# Working a Helical Minibinder Against a YCII-Related Domain

The target is the YCII-related domain-containing protein from *Janthinobacterium* sp. AD80; the sequence used may be one domain of it.

Target sequence: MNDYIIFMHDDTETPVDVATPAWDSYFAMLRASGRFCGGSSIDAGVCVHRSGQAREVTPHLSGYIRVQAESIDDAKRLLIGNPVLNAGGTLEIRELPQD

Starting binder, a minibinder: SNLLDEAMEMLKEEIKEVESKVFAVMLKGIIDYINKGQTEYMLKDAKHMVEDALDVMTPDDPEEAREALEALKEALEKAIEEAKANN

Backbone model:
């Protein structure tokens, strides 16, 4: 069982509000899968670098969820019903390695 | 509609052959969503869920599940058009 973070991007074709029935349904499905490990919206931020020459804040991120899955293909199943995906937005799946 | 009911029953049967527990749960979630209500808005959401399911299938998934999802997508398209016509 591996840990994944799924970033939701802000490139949707139509607006997506976080407090919609579609989000309630999606989280209900995630909870039923037993694989949901939390999530949050992502807002503005800053980068810090010791020289003062920091990279720009990573653009286009609007939120994330954390899930457990057996593989990337298994993790992709957990995108079914995601309102960002359904609004034409990008979802980015990254594995979080275990030590 | 009977076409939508038939497509959902077809998918319910094919879920039994799905080896991925996550996929089976998420597919059941689509059926549960449709059973909550069938307004034009809800039918459009359900069609998006079916499209998501088709997009994330792998070659290890049963072809019969793909066929059931395609049938459900078609039934949803017809139900959406009927809902628009009856407004």
């Amino acid at each position: 069982m591996n840990d994944y973070i799924i970033f939701m991007h802000d490139d949707t074709e139509t607006p997506v509000d976080v407090a919609t029935p579609a989000w309630d349904s999606y989280f209900a499905m995630l909870r039923a899968s037993g694989r949901f490990c939390g999530g949050s919206s992502i807002d503005a931020g800053v980068c810090v670098h010791r020289s003062g020459q920091a990279r720009e804040v990573t653009p286009h991120l609007s939120g994330y969820i954390r899930v457990q899955a057996e593989s990337i293909d298994d993790a992709k199943r957990l995108l079914i019903g995601n309102p960002v995906l359904n609004a034409g937005g990008t979802l980015e799946i990254r594995e979080l390695p275990q030590d | 509609s009977n076409l939508l009911d038939e497509a959902m029953e077809m998918l319910k049967e094919e879920i039994k052959e799905v080896e991925s527990k996550v996929f089976a749960v998420m597919l059941k979630g689509i059926i549960d969503y449709i059973n909550k209500g069938q307004t034009e808005y809800m039918l459009k959401d359900a069609k998006h869920m079916v499209e998501d399911a088709l997009d994330v299938m792998t070659p290890d998934d049963p072809e019969e599940a793909r066929e059931a999802l395609e049938a459900l997508k078609e039934a949803l398209e017809k139900a959406i058009e009927e809902a628009k016509a009856n407004n």

Every structure and every outcome here is computed, so a reported change in binding is a prediction, not a measurement.

## Around the target's M29, I80 and G81

Q: The working design is, for now, the starting binder. Its M49, on helix 3, makes only light contact with the target's M29, I80 and G81. What does the substitution M49D do?

A: The predicted effect is neutral, and the working design stays as it was. D49 sits against the target's G81 and hydrogen-bonds to its N86, while the binder's S20 now rests on the target's R77. Perhaps the new polar contact makes up for the lost greasy side chain.

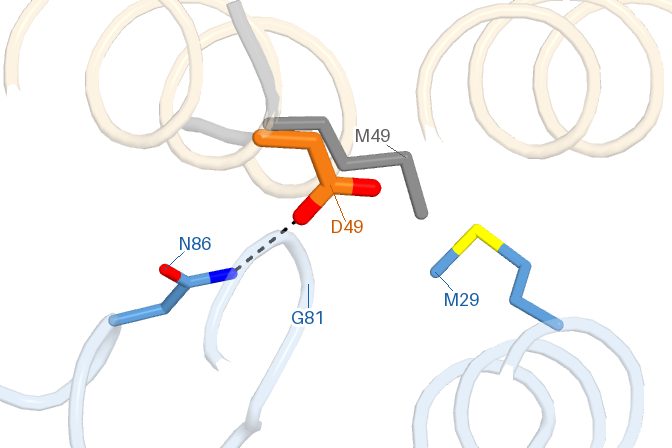
M49D in close-up, with the old side chain in gray, the new one in orange and the target's M29, G81 and N86 in blue. Only one of the repeated predictions is pictured each time, with dashes for its possible hydrogen bonds; a bond that most other predictions lack is treated as absent in the text.

Q: On helix 2, the binder's M26 nestles among the target's M29, L78 and I80. What happens when M26E is combined with M49Y, at the lightly touching position from the last round?

A: The pair is predicted to destabilize the complex, and it is dropped. E26 keeps only I80, whereas Y49 lies against M29 and G81. Nearby, the binder's V25, I30 and Y33 lose contacts with A32, I80 and S25 respectively, though S20 and V22 both pick up D74. A charge among greasy target residues is a likely cost, but the round cannot separate the two substitutions.

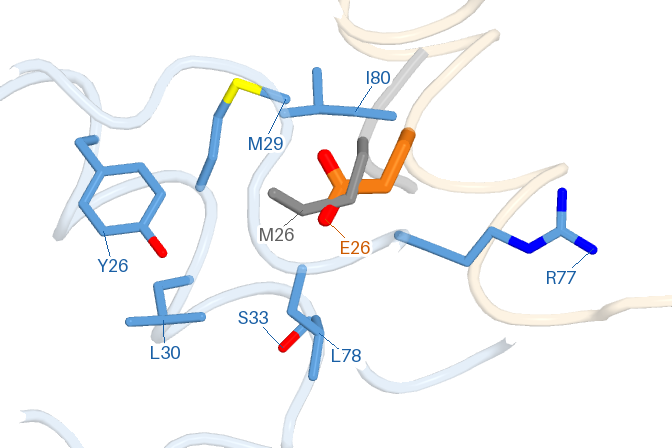
M26E in close-up, with the target residues around it, including M29, L78 and I80.

Q: M26 can also be changed alone. It still touches the target's M29, L78 and I80. What does M26Q, polar but uncharged, do there?

A: By the model, this variant is less likely to bind, so M26 stays. Q26 keeps M29 and I80 and even gains a hydrogen bond to the backbone of I80, but contact with L78 is gone. The binder's D52 also loses its hydrogen bond to the backbone of G81. A polar side chain probably suits this mostly greasy surface less well than methionine does.

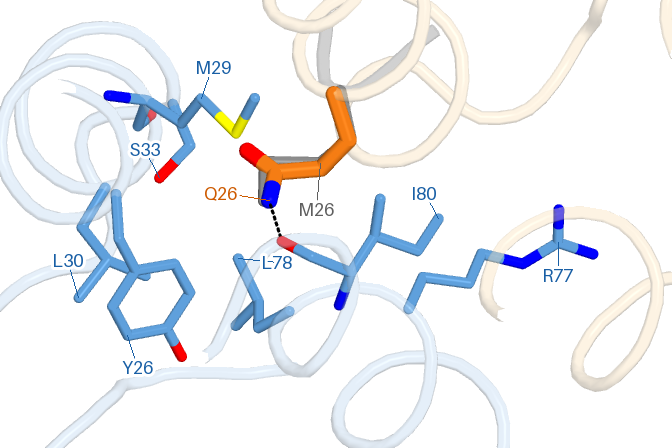
M26Q in close-up, with the target residues around it, including M29, L78 and I80.

## Around the target's R77

Q: D61 sits in the loop after the binder's helix 3 and forms a salt bridge with the target's R77. What does D61Y, which trades the charge for an aromatic ring, do?

A: It is predicted to be deleterious, and D61 is kept. Y61 does not let go of R77: it lies against the arginine and hydrogen-bonds to it. What is missing is the negative charge, and that may be why the substitution falls short beside a positively charged partner.

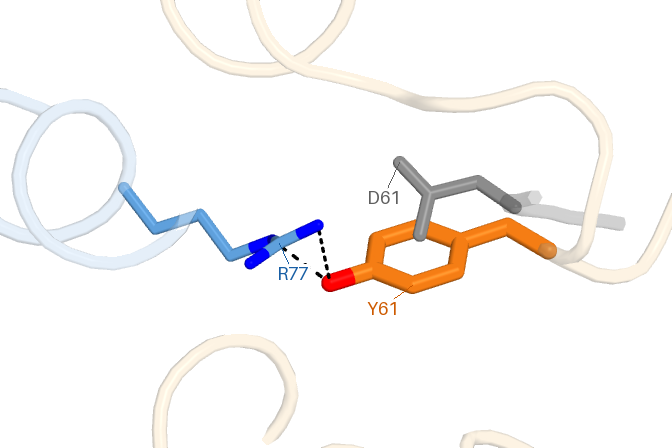
D61Y in close-up, with the target's R77.

Q: Back on helix 2, M26 still fills the space between the target's M29, L78 and I80. What if it becomes a long, positively charged side chain, M26R?

A: The predicted effect is strongly negative, and the working design does not change. The model cannot place R26 with any confidence, so there are no new contacts to read. The likely problem is a full charge where the target offers mainly greasy side chains, in line with the poorer predictions for glutamine alone and for the pair containing glutamate.

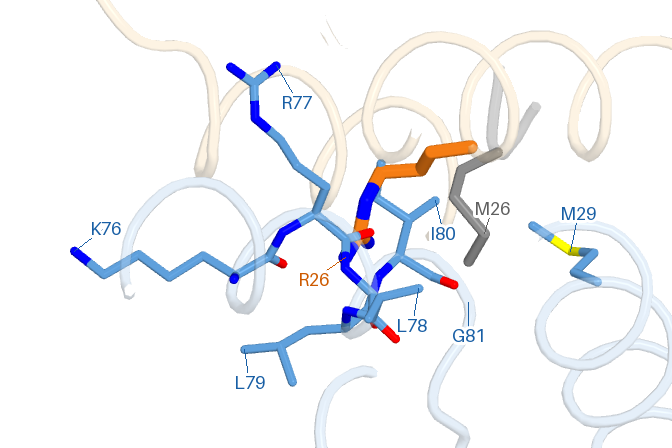
M26R in close-up, laid onto the earlier design's pose, with target residues including M29, L78 and I80.

Q: The binder's S20, in the loop before helix 2, grazes the target's D74 and R77. V56, on helix 3, lies against K76, R77 and I80. What do S20G and V56N do together?

A: Together they are predicted to destabilize the complex severely, and neither is kept. G20 has no lasting contact with the target. N56 still touches K76, and its backbone hydrogen-bonds to R77, but its side chain no longer covers R77 or I80. D52 also loses its hydrogen bond to the backbone of G81. Losing valine's greasy surface may well matter, yet the two changes cannot be told apart.

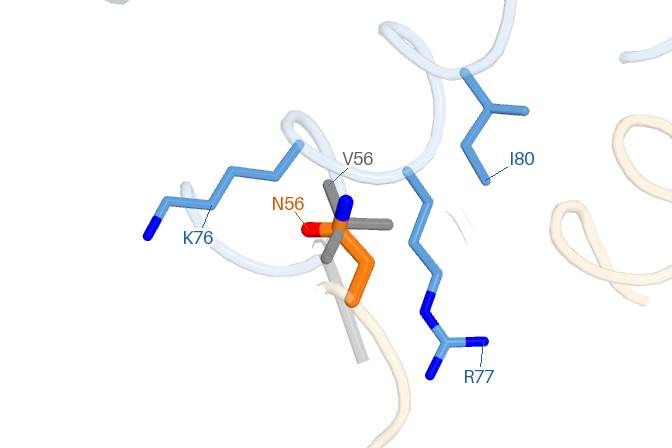
V56N in close-up, with the target's K76, R77 and I80.

Q: S20 still grazes the target's D74 and R77. Y41, at the binder's helix 3, has no lasting contact with the target. What does the pair S20D and Y41A do?

A: The pair is predicted to be beneficial, and both substitutions are carried into the working design. D20 forms a salt bridge with R77, despite sitting close to the like-charged D74; A41 touches nothing, just as Y41 did. Elsewhere, K36 and M42 reach P21 and the backbone of V56 hydrogen-bonds to R77, while D52 and V56 lose their packing against I80 and D52 its hydrogen bond to G81. The new salt bridge is a plausible source of the gain, but Y41A was never tested apart from it.

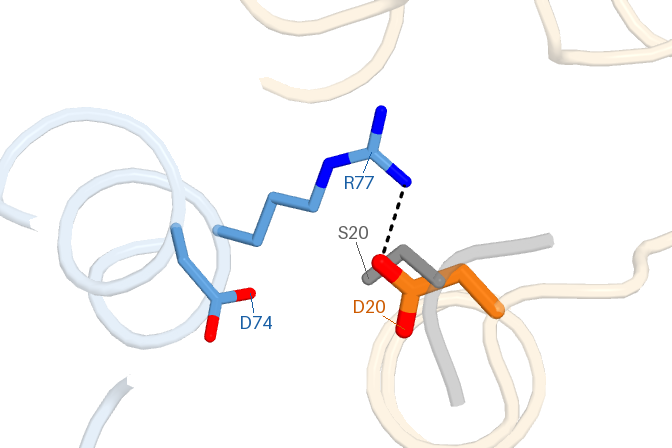
S20D in close-up, with the target's D74 and R77.

## Helix 2 and the target's A32–S33 edge

Q: F23, on the binder's helix 2, covers the target's R77 and I80. G29, further along the same helix, only brushes M29. What follows from F23L with G29S?

A: This variant is far less likely to bind, by the model, and it is set aside. L23 merely skims R77 and no longer reaches I80. S29 does settle against M29, but the binder's M49 loses that same residue. Leucine is smaller than phenylalanine and has no aromatic ring, which may explain part of the drop; the share due to G29S is unknown.

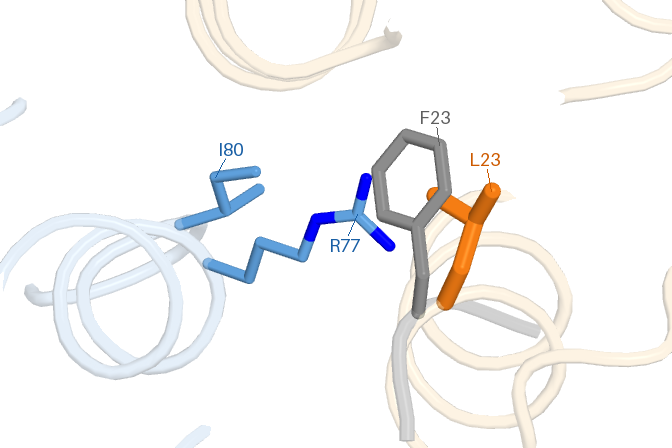
F23L in close-up, with the target's R77 and I80.

Q: V25, also on helix 2, tucks against the target's A32 and S33. What does V25R do to that small contact?

A: The substitution is predicted to be deleterious, so V25 remains. R25 hydrogen-bonds to the backbone of A32, but the packing against A32 and S33 is gone. One hydrogen bond seems not to repay the loss of a compact, greasy side chain here.

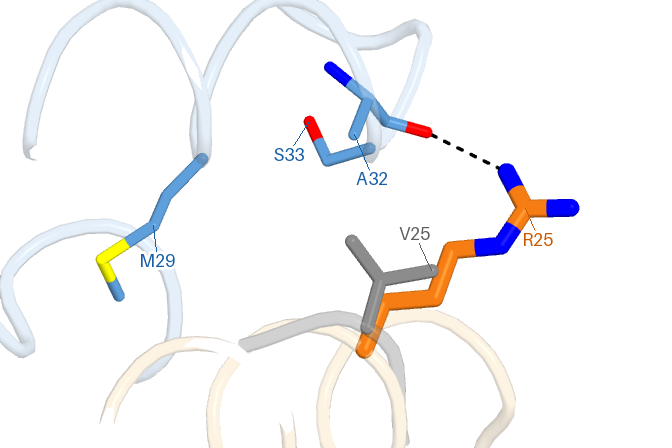
V25R in close-up, with the target's M29, A32 and S33.

Q: V22 lies one helical turn or so before V25 and touches the target's R35 and L78, while V25 covers A32 and S33. What if both change, V22F and V25K?

A: The predicted effect is strongly negative, and the working design is unchanged. F22 touches more of the target than V22 did, meeting S33, R35, D74, R77 and L78, and D52 regains I80. K25, however, only grazes A32. Lysine, like arginine, puts a charge where valine packed, a likely part of the trouble, though V22F may also contribute. More contacts do not guarantee a better prediction.

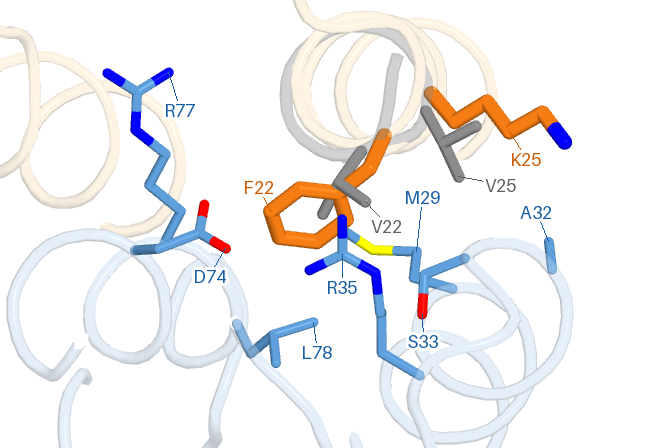
V22F and V25K in close-up, with target residues including A32, S33, R35 and L78.

Q: V25 again covers the target's A32 and S33, and A53, on helix 3, lightly meets I80. What do two larger side chains, V25F and A53H, do at these positions?

A: They are predicted to destabilize the complex severely, and both are dropped. Neither F25 nor H53 can be placed confidently, so the contacts do not say which is at fault. Extra size is a possible cause, since both replacements are much bulkier than what they replace.

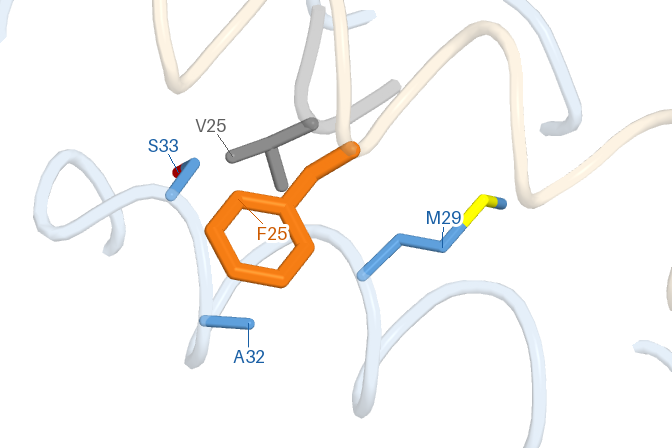
V25F in close-up, with the target's M29, A32 and S33.

## Helix 3 and the loop after it

Q: A41 has no lasting contact with the target. V56 touches K76 and R77, with a backbone hydrogen bond to R77. What does adding greasy bulk at both, A41I and V56I, do?

A: The predicted effect is neutral, and the working design stands. I41 reaches the target's D17, and I56 covers K76, R77 and I80. In exchange, the backbone hydrogen bond at position 56 disappears and M49 loses M29. These gains and losses may simply cancel.

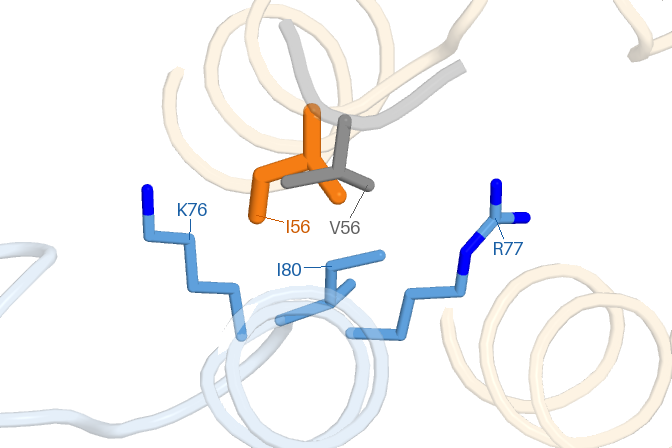
V56I in close-up, with the target's K76, R77 and I80.

Q: In the present working design, M49 lies against the target's M29 and G81. What does M49I, one greasy side chain for another, do?

A: It is predicted to be strongly deleterious, and M49 is kept. I49 holds G81 but not M29. V56 gains I80 and loses its backbone hydrogen bond to R77, and K36 lets go of P21. Isoleucine's shorter reach may be a factor, but aspartate gave up M29 too, at little predicted cost in the earlier design. The contacts do not fully explain so large a drop.

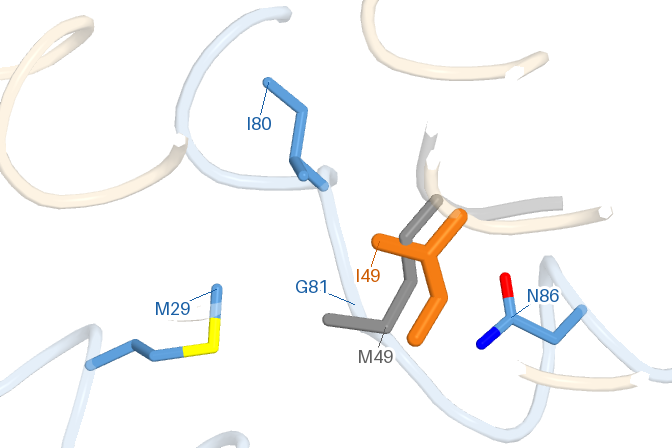
M49I in close-up, with the target's M29, I80, G81 and N86.

Q: D52, on helix 3, lightly touches the target's I80, L85 and N86. What happens with D52T, which removes the charge?

A: The substitution is predicted to stabilize the complex, and T52 joins the working design. It lies against L79, I80 and L85, and V56 now meets I80. The losses at K36 and V56 match those of the previous round, so they do not decide the outcome by themselves. An uncharged side chain with a methyl group probably suits these greasy neighbors better than aspartate.

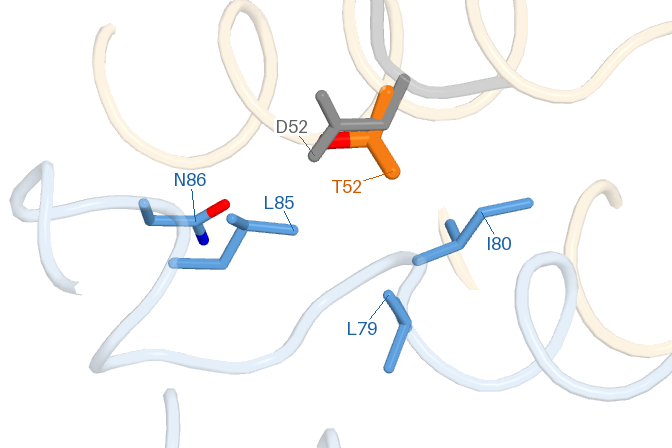
D52T in close-up, with the target's L79, I80, L85 and N86.

Q: A53, next along helix 3, now packs against the target's I80. What does the much larger A53F do?

A: By the model, it is less likely to bind, and A53 stays. F53 still meets I80 but gains no other partner. V22 trades L78 for R77, and D20 loses its packing against R77. The ring's bulk may disturb its surroundings without earning new contact.

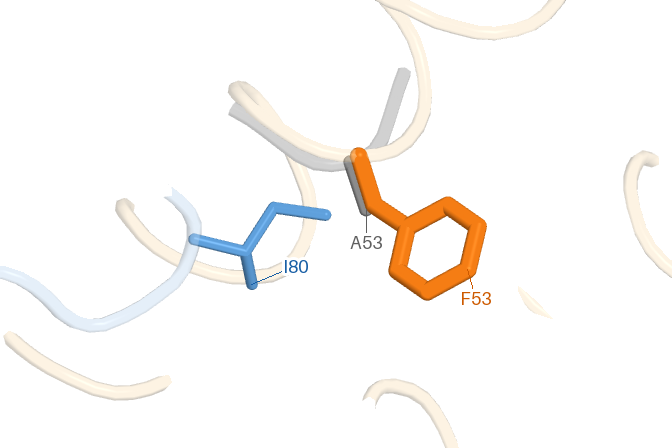
A53F in close-up, with the target's I80.

Q: T58, in the loop after helix 3, hydrogen-bonds to the target's R77, and K78, on helix 4, has no lasting contact. What do T58I and K78E do together?

A: The pair is predicted to be neutral, so the working design is kept. I58 only skims R77, E78 touches nothing, and K36 loses a hydrogen bond to S25. The contacts suggest a loss that the prediction does not show.

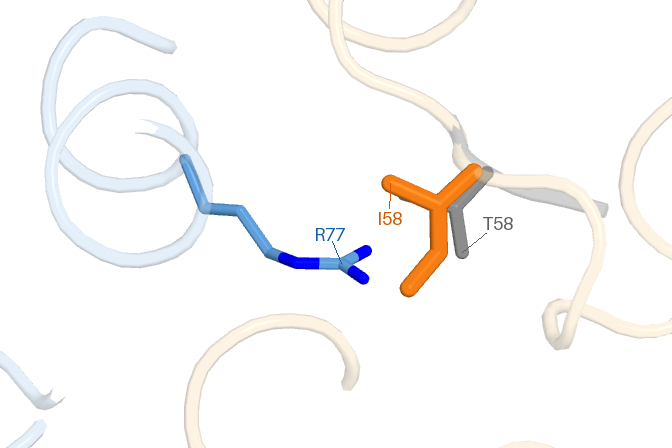
T58I in close-up, with the target's R77.

The best design overall is therefore the starting binder with S20D, Y41A and D52T, and it is predicted to bind far better than the start.

Final binder: SNLLDEAMEMLKEEIKEVEDKVFAVMLKGIIDYINKGQTEAMLKDAKHMVETALDVMTPDDPEEAREALEALKEALEKAIEEAKANN

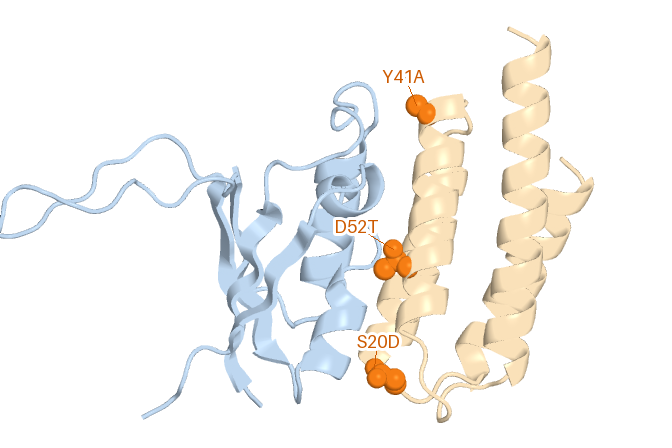
The whole final complex, with the target in pale blue, the binder in pale orange and the side chains that differ from the start as orange spheres.

## What this target wants from a binder

The predictions favor a greasy center. Binder position 26 faces the target's M29, L78 and I80 and wants methionine; glutamine and arginine alone both fare worse, as does the pair containing glutamate. Position 52, facing L79, I80 and L85, prefers threonine to aspartate. Position 56 accepts valine or isoleucine, while asparagine appears only in a failing pair. At 23, phenylalanine looks worth keeping, though leucine was tried only alongside G29S.

Around the target's R77, negative charge is favored. D61 outperforms tyrosine, and D20 arrives with a predicted gain that it shares with Y41A. T58 also bonds to R77, but seems replaceable.

Small side chains suit the tight spots. Position 25, against A32 and S33, favors valine: arginine alone is worse, and the pairs containing lysine or phenylalanine are much worse. Position 53, against I80, favors alanine over phenylalanine. Position 49 is harder to read, since aspartate is tolerated in the starting design and isoleucine is strongly disfavored later; methionine is the safer choice.

Y33, D45 and H48 also touch the target in the final model, at T20, N86 and nearby residues, but were never varied, so their importance is open. Above all, avoid placing charge against the greasy patch, and do not judge a substitution by its number of contacts alone.